A binder for 6-carboxy-5,6,7,8-tetrahydropterin synthase has to cover a chemically mixed site, where hydrophobic side chains lie among histidines, charged residues and exposed backbone. Burying nonpolar surface is generally favorable, but a polar group stripped of its water needs a new partner.

The target sequence is: MSIRIMRRFTFCAGHRLVGHEGKCQNLHGHNYVLEVYVTGEEQDAIGRILDFKQLKTRCKNWIDENWDHTFVLWEKDQNGLDAIRSSEPHRIYELESNPTAENMAKHFLEKICPSILGDSGATAYKVRLWESEETYAEVELD

The starting design, a helical minibinder of 75 residues, is: DAEVARTEATVEKHLANPGPDLPLVTMLMLFQMQRSPPGSEAYERHRRHFERLLAKQRESQGDTESYRSIAELAR

Folding the sequences together gives this model.
């Protein structure tokens, strides 16, 4: 029997997508909602698969350090990287692909969750990333 | 200090010569404002920069999805 839990997080970030012709200048900002779905097979002494405080702290610390009030840019978006770096000191998160909601969600589930939860005995199996109240991207491990 | 002066020069440059990087600088000022304690000198300085830049973005580039998304974050 597996037990499943979910925690919701919010952050604000700017991003832009490099278009087909390489000249897209559409910088956008979103108040994102990130839902992290976690499973485990064993409960601790008081019946939890992962302490909710640990889930909260681990994910929120990473989000606050890496995505909240940052620019998420494709690592090959040289114009965007140059513009931020030459204008003001500010944090940039470089993504290996265009920073769509789908790719940000995939990155968080596949790369980030193992690194921040991997020693907890629980496994993140799904992430849902909302760009607005109406629109989300969802990624789930098979 | 030197960082305050650098920020001010960057803002004035983009107000005088709006170009494709204007939305990025607008959002930079918004983020710096939001990361500052409310009521602090830094908060108010960045808020004034943000408001001027956002208005210039609307004036020079129009009512775009970029403009609307940035304005929405400020609410």
């Amino acid at each position: 029997m597996s037990i499943r839990i979910m925690r919701r997080f919010t952050f604000c970030a700017g991003h832009r997508l490099v278009g087909h012709e390489g000249k897209c200048q559409n910088l956008h900002g979103h108040n994102y909602v990130l839902e992290v779905y976690v499973t485990g097979e064993e409960q601790d002494a008081i019946g939890r698969i992962l302490d909710f405080k640990q889930l909260k702290t681990r994910c929120k610390n990473w989000i606050d350090e890496n995505w909240d009030h940052t620019f998420v840019l494709w690592e090959k978006d040289q114009n965007g990287l140059d513009a931020i770096r030459s204008s003001e000191p500010h944090r940039i998160y470089e993504l290996e692909s265009n920073p769509t909601a789908e790719n940000m969600a995939k990155h968080f589930l596949e790369k980030i969750c193992p690194s921040i939860l991997g020693d907890s005995g629980a496994t993140a199996y799904k992430v849902r990333l909302w760009e607005s109240e109406e629109t989300y991207a969802e990624v789930e491990l098979d | 200090d030197a960082e305050v002066a650098r920020t001010e020069a960057t803002v004035e440059k983009h107000l005088a010569n709006p170009g494709p990087d204007l939305p990025l600088v607008t959002m930079l000022m918004l983020f710096q404002m939001q990361r500052s304690p409310p009521g602090s000198e830094a908060y108010e300085r960045h808020r004034r920069h943000f408001e001027r830049l956002l208005a210039k973005q609307r004036e020079s580039q129009g009512d775009t999805e970029s403009y609307r998304s940035i304005a929405e974050l400020a609410r």

All structures and outcomes here are computed rather than measured, with changes in binding reflecting how a structure prediction rates each interface. Replacements always refer to the binder, and each variant is built on the best design so far.

The first variant is D21F/S69P. D21, in helix 2, grazes target A83, while S69, in helix 4, lies against target H28 and hydrogen-bonds to the backbone of G29. With this pair, predicted binding suffers greatly. F21 rests on target A83, but P69 keeps no stable contact. Proline lacks a hydroxyl and disrupts helices, making it the likelier cause, although the effects cannot be separated.

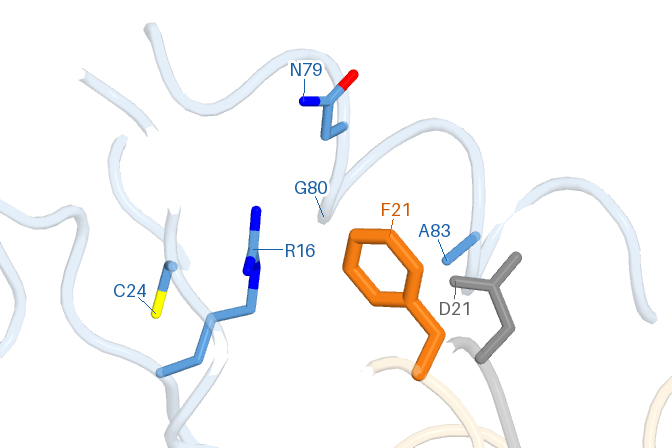
D21F is shown near target R16, C24 and A83, with the old side chain gray, the new one orange and target residues blue. In every panel, a dashed line is a polar contact in that particular model; a bond that most other predictions lack is treated as absent in the text.

In H14D/D21I, the residue beside target A83 changes along with H14, a helix 1 residue with no lasting target contact. Of the starting design and this variant, the better predicted binder is the starting design. I21 settles against target A83 and D14 stays off the interface, so the contacts do not explain the loss.

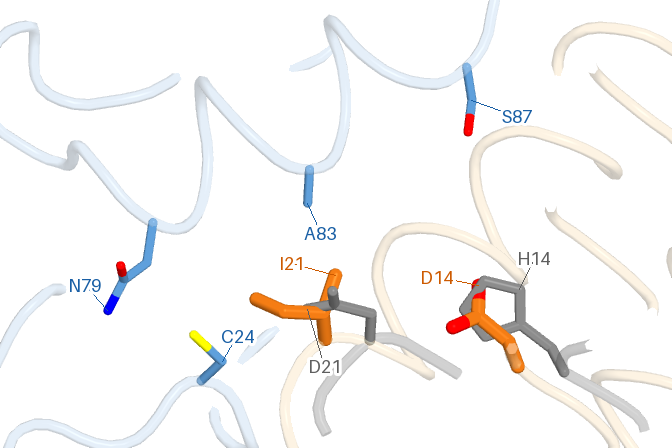
H14D/D21I is shown with target C24, N79, A83 and S87.

R6L replaces a helix 1 arginine that skims the target from S86 to P89. For this variant, the predicted affinity holds steady. L6 lies against target S86 and S87, polar residues that probably offer leucine little to bury. The starting design is retained.

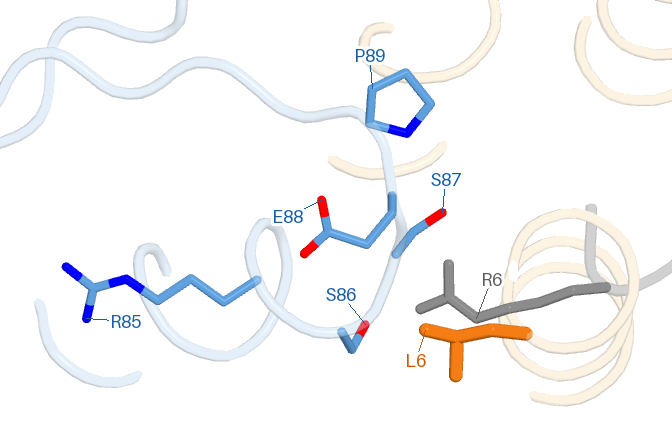
R6L is shown beside target residues R85 through P89.

L24R/L73F alters two leucines: L24 in helix 2 touches target A83 and I84, and L73 in helix 4 touches target C12, G29, H30 and N31. Here modelled binding suffers severely, and the binder can no longer be placed reliably on the target. A charge against a nonpolar patch is a plausible cause, but the larger ring at position 73 may also contribute.

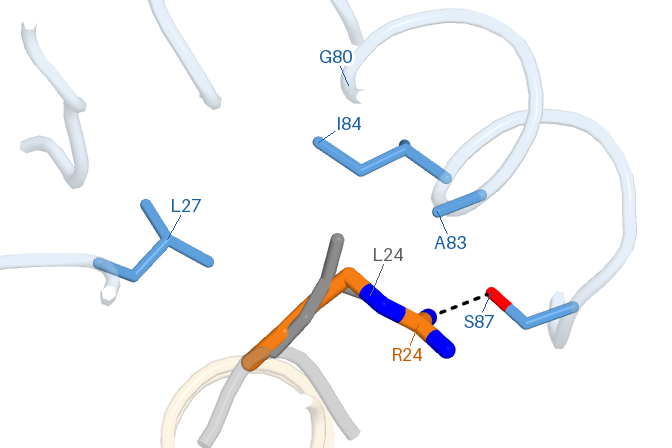
L24R is shown with target L27, G80, A83 and I84.

M27H replaces a helix 2 methionine lying across target G14, L27, G29 and F71. Between this variant and the starting design, the latter is expected to bind better. H27 keeps target L27 and F71 but loses the glycines, suggesting that a rigid, polar ring follows this surface less well than a flexible, nonpolar chain.

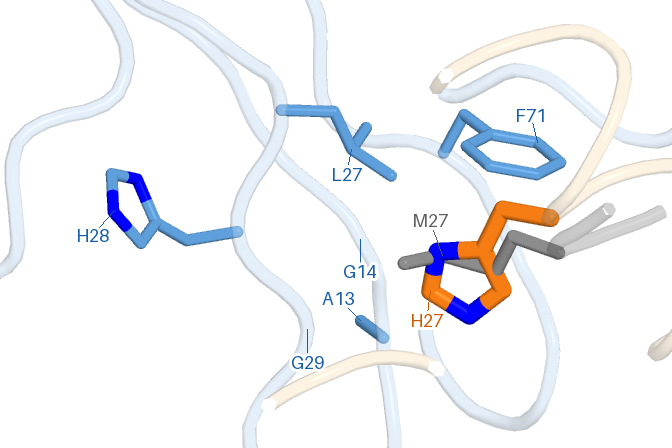
M27H is shown with target G14, L27, G29 and F71.

P20F changes a loop proline that rests on target Q25. The computed affinity stays about level, and the replacement is not kept. F20 meets target C24 and N79 instead, apparently trading one peripheral contact for others of similar worth.

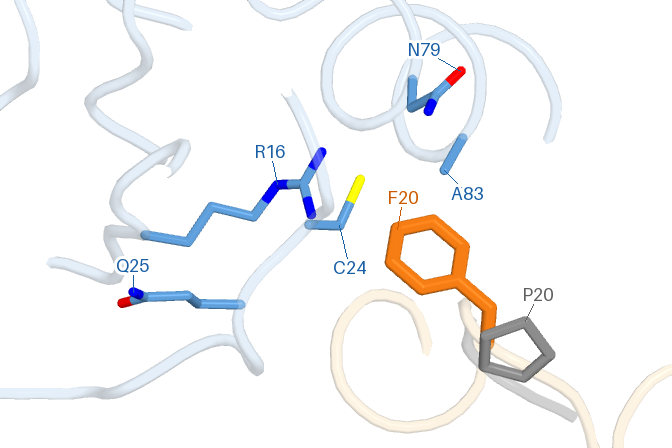
P20F is shown near target C24, Q25 and N79.

L24F puts an aromatic ring in place of the leucine on target A83 and I84. With this replacement, predicted binding improves. F24 preserves those contacts and also reaches target R16, L27 and G80, probably filling space that leucine leaves open. This variant becomes the best design so far.

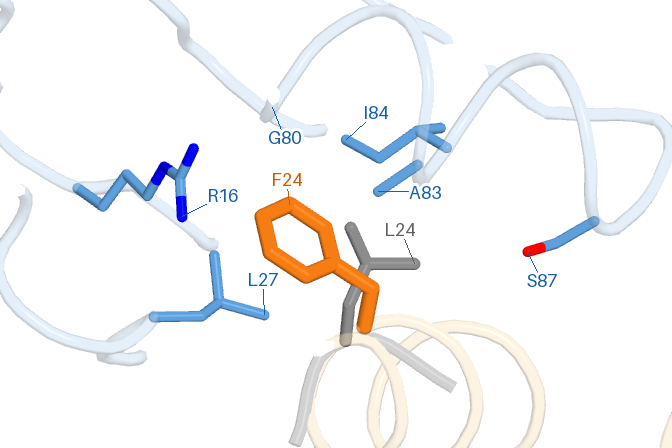
L24F is shown among target R16, L27, G80, A83 and I84.

F24Y adds a hydroxyl to the ring occupying that patch. Of the phenylalanine and tyrosine designs, neither is clearly the better predicted binder. Y24 hydrogen-bonds to target R16 and still touches L27, A83 and I84, though not G80. The new bond may only repay the cost of taking the hydroxyl out of water, and the binder keeps F24.

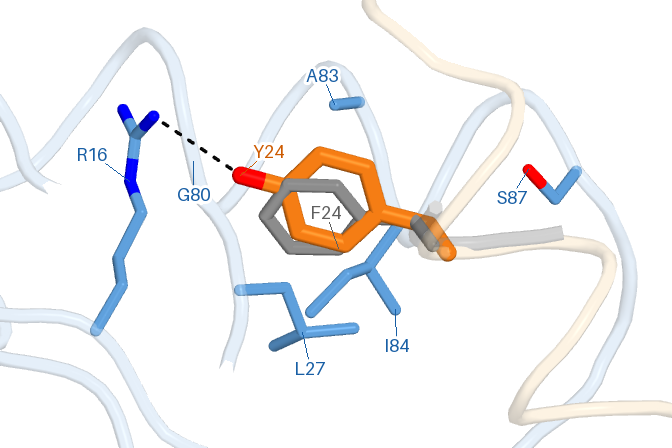
F24Y is shown with target R16, L27, A83 and I84.

D21I now appears alone, replacing an aspartate that in this design rests on target A83. The predicted affinity is essentially unchanged, so D21 stays. Isoleucine touches the same alanine with no evident advantage. This points toward H14D as the source of the loss in H14D/D21I, although that pair lacks the F24 background.

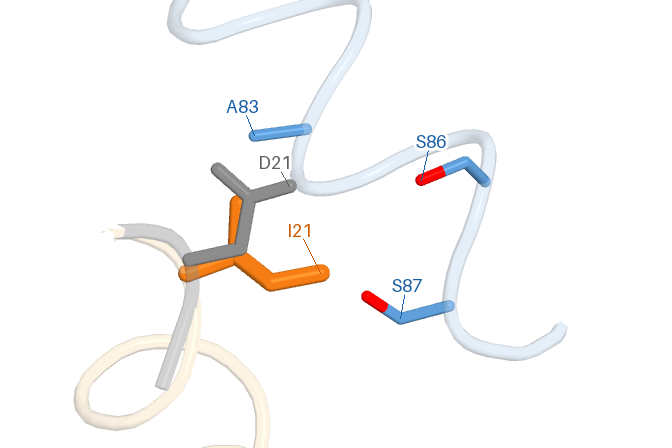
D21I is shown beside target A83, S86 and S87.

L28F enlarges a helix 2 leucine that contacts target F71, E88 and H90. Modelled binding is largely unaffected, and the variant is set aside. F28 adds target P89, but hydrogen bonds from binder T7 to target E88 and from binder Q32 to the target P89 backbone disappear. The gains and losses may cancel.

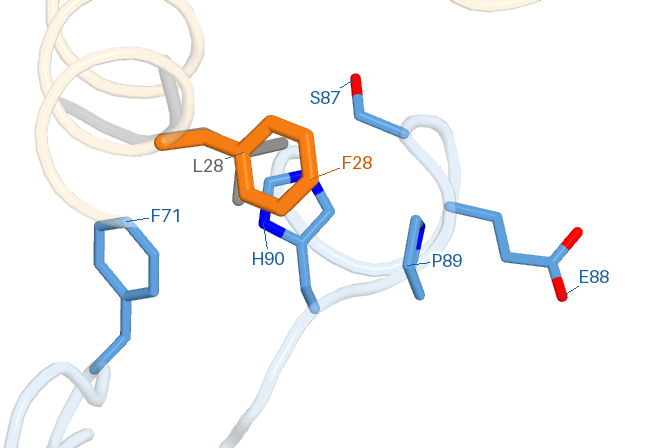
L28F is shown with target F71, E88, P89 and H90.

L73H replaces the helix 4 leucine, which now lies on target G29 and H30. Of this variant and the best design so far, the latter is by far the better predicted binder. H73 leaves those residues for target C12, and binder S69 also loses its packing against target G29. This stretch of target strand seems to favor an aliphatic side chain over a polar ring.

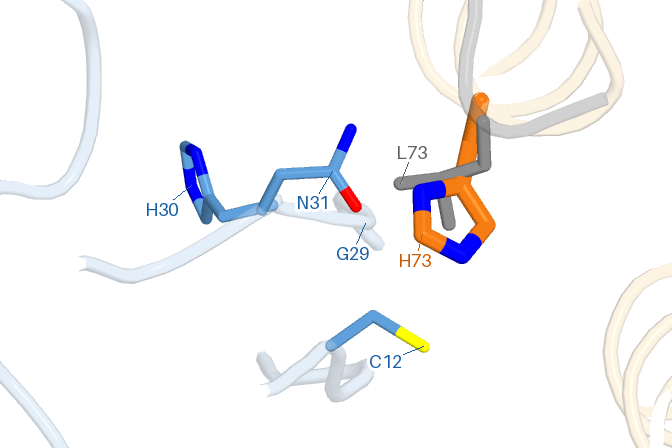
L73H is shown with target C12, G29, H30 and N31.

E3R/E72R reverses two charges. E3 in helix 1 only brushes target P89, and E72 in helix 4 has no persistent target contact. For this variant, the predicted affinity improves. Neither arginine holds a contact with the target, and although binder P23 now meets target L27, the contacts offer no clear explanation. Longer-range electrostatics or an effect on the helices is possible. Neither replacement can be credited alone, and both are carried forward with L24F.

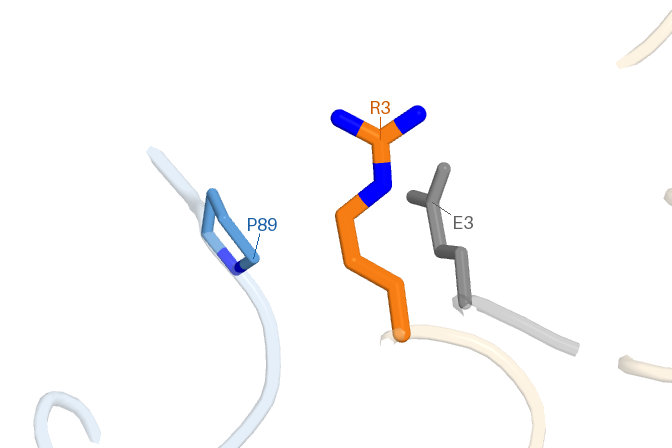
E3R is shown with target P89.

R35K changes a helix 2 arginine that leans on target H69, close to the like charge of target R91. Computed binding is about the same, and R35 is retained. K35 still touches target H69 and avoids the close approach to R91, but it remains positive, which may be why little changes.

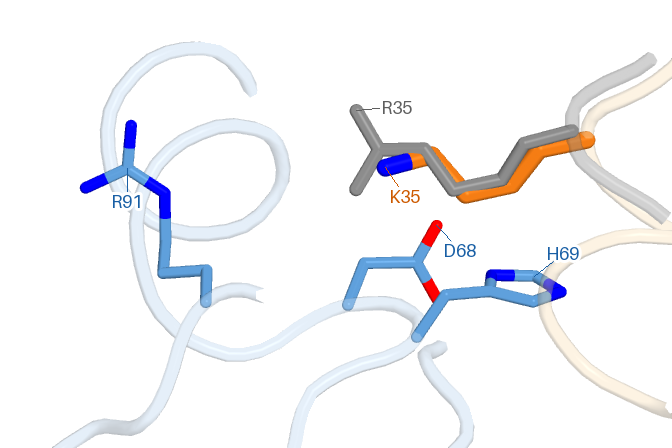
R35K is shown near target D68, H69 and R91.

L28N substitutes an amide for the leucine that now touches target F71, S87 and H90. Of the best design so far and this variant, the better predicted binder is the variant. N28 stays against target F71 and H90 while hydrogen-bonding to the S87 side chain and the backbone of S87 and P89. Asparagine is close to leucine in size and probably satisfies loop groups with which neither leucine nor phenylalanine can pair. L28N is carried forward.

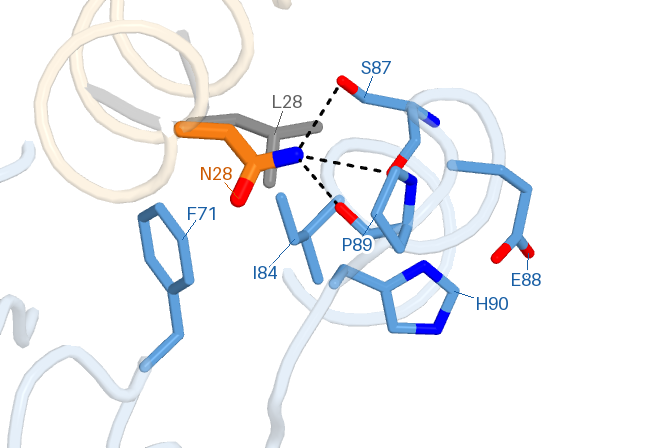
L28N is shown with target F71, S87, P89 and H90.

P23M/S66W changes two neighbors of target L27: P23 in helix 2 rests against it, and S66 in helix 4 hydrogen-bonds to its backbone. The expected affinity declines. M23 touches target N26 and L27, and W66 touches L27 without the hydrogen bond. Binder F24 also loses target F71, and binder M27 loses target G14. The missing bond or the added bulk may be responsible, but neither replacement is tested alone.

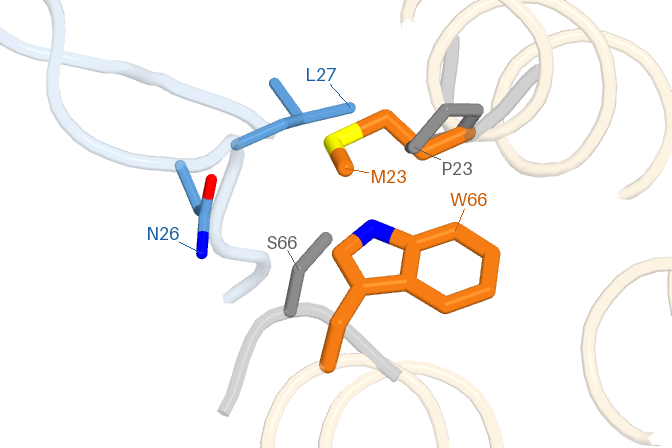
P23M/S66W is shown beside target N26 and L27.

F31E exchanges a helix 2 ring, which contacts target C12, A13, H69, T70 and F71, for a carboxylate. Predicted binding suffers heavily, and no dependable bound arrangement emerges. Glutamate presumably gives up the broad packing of the ring while bringing a charge that is costly to bury.

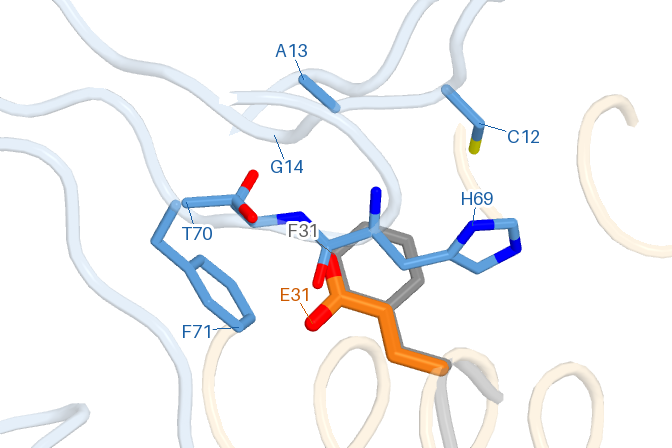
F31E is overlaid on the earlier design's pose, with target C12, A13, H69, T70 and F71.

M27D replaces the methionine that now spans target G14, L27 and F71. Of the two designs, the one with methionine is predicted to bind far better. The variant's placement is too uncertain to assign contacts. Together with M27H, the result suggests that this position needs nonpolar reach, which a short, charged side chain is especially unsuited to supply.

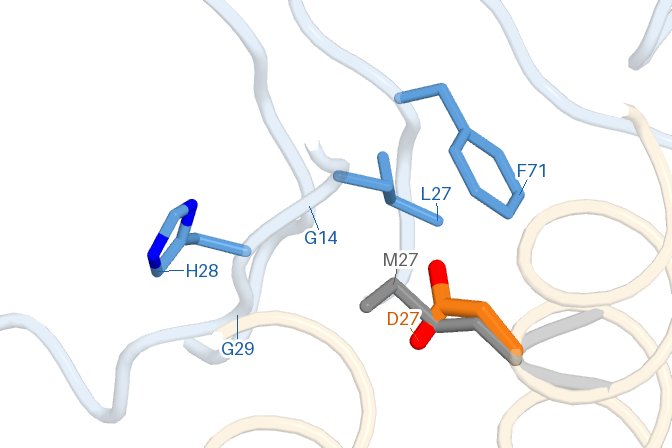
M27D is overlaid on the earlier design's pose, with target G14, L27, G29 and F71.

The best design overall is E3R/L24F/L28N/E72R. Its interface is modelled with confidence, and it is predicted to bind far better than the starting design.

Its sequence is: DARVARTEATVEKHLANPGPDLPFVTMNMLFQMQRSPPGSEAYERHRRHFERLLAKQRESQGDTESYRSIARLAR

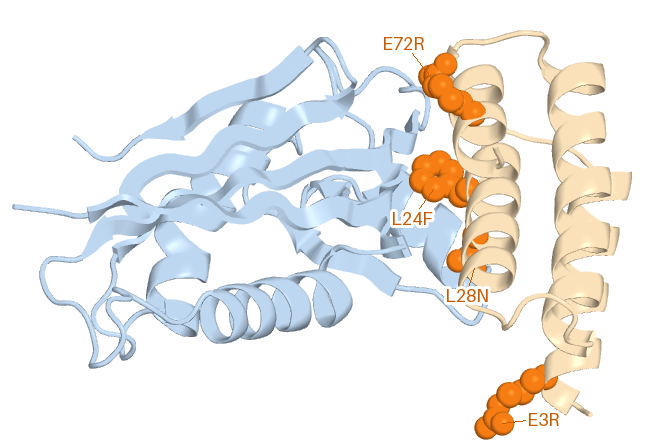
The final complex is shown with the target pale blue, the binder pale orange and the side chains of E3R/L24F/L28N/E72R as orange spheres.

Against this target, the predictions favor an interface carried by helix 2 and supported by helix 4. On helix 2, they favor an aromatic ring at position 24, reaching from target A83 and I84 to R16 and L27, a flexible nonpolar chain at 27, and phenylalanine at 31. All of these gather around target F71. Position 28, where that nonpolar surface meets the target loop from S87 to H90, does best with a small amide that can hydrogen-bond to backbone.

On helix 4, the favored design keeps leucine at 73 and the serines at 66 and 69, which bond to the backbone of target L27 and G29. Arginines at binder positions 3 and 72 are favored as a pair, for reasons the contacts leave open. The predictions argue against acidic residues at 27 or 31 and histidine at 27 or 73. Less certainly, because they come from paired replacements, they also discourage aspartate at 14, arginine at 24, proline at 69 and extra bulk at 23, 66 or 73. Hydrophobic replacements at the rim, at binder positions 6, 20 and 21, bring no predicted gain.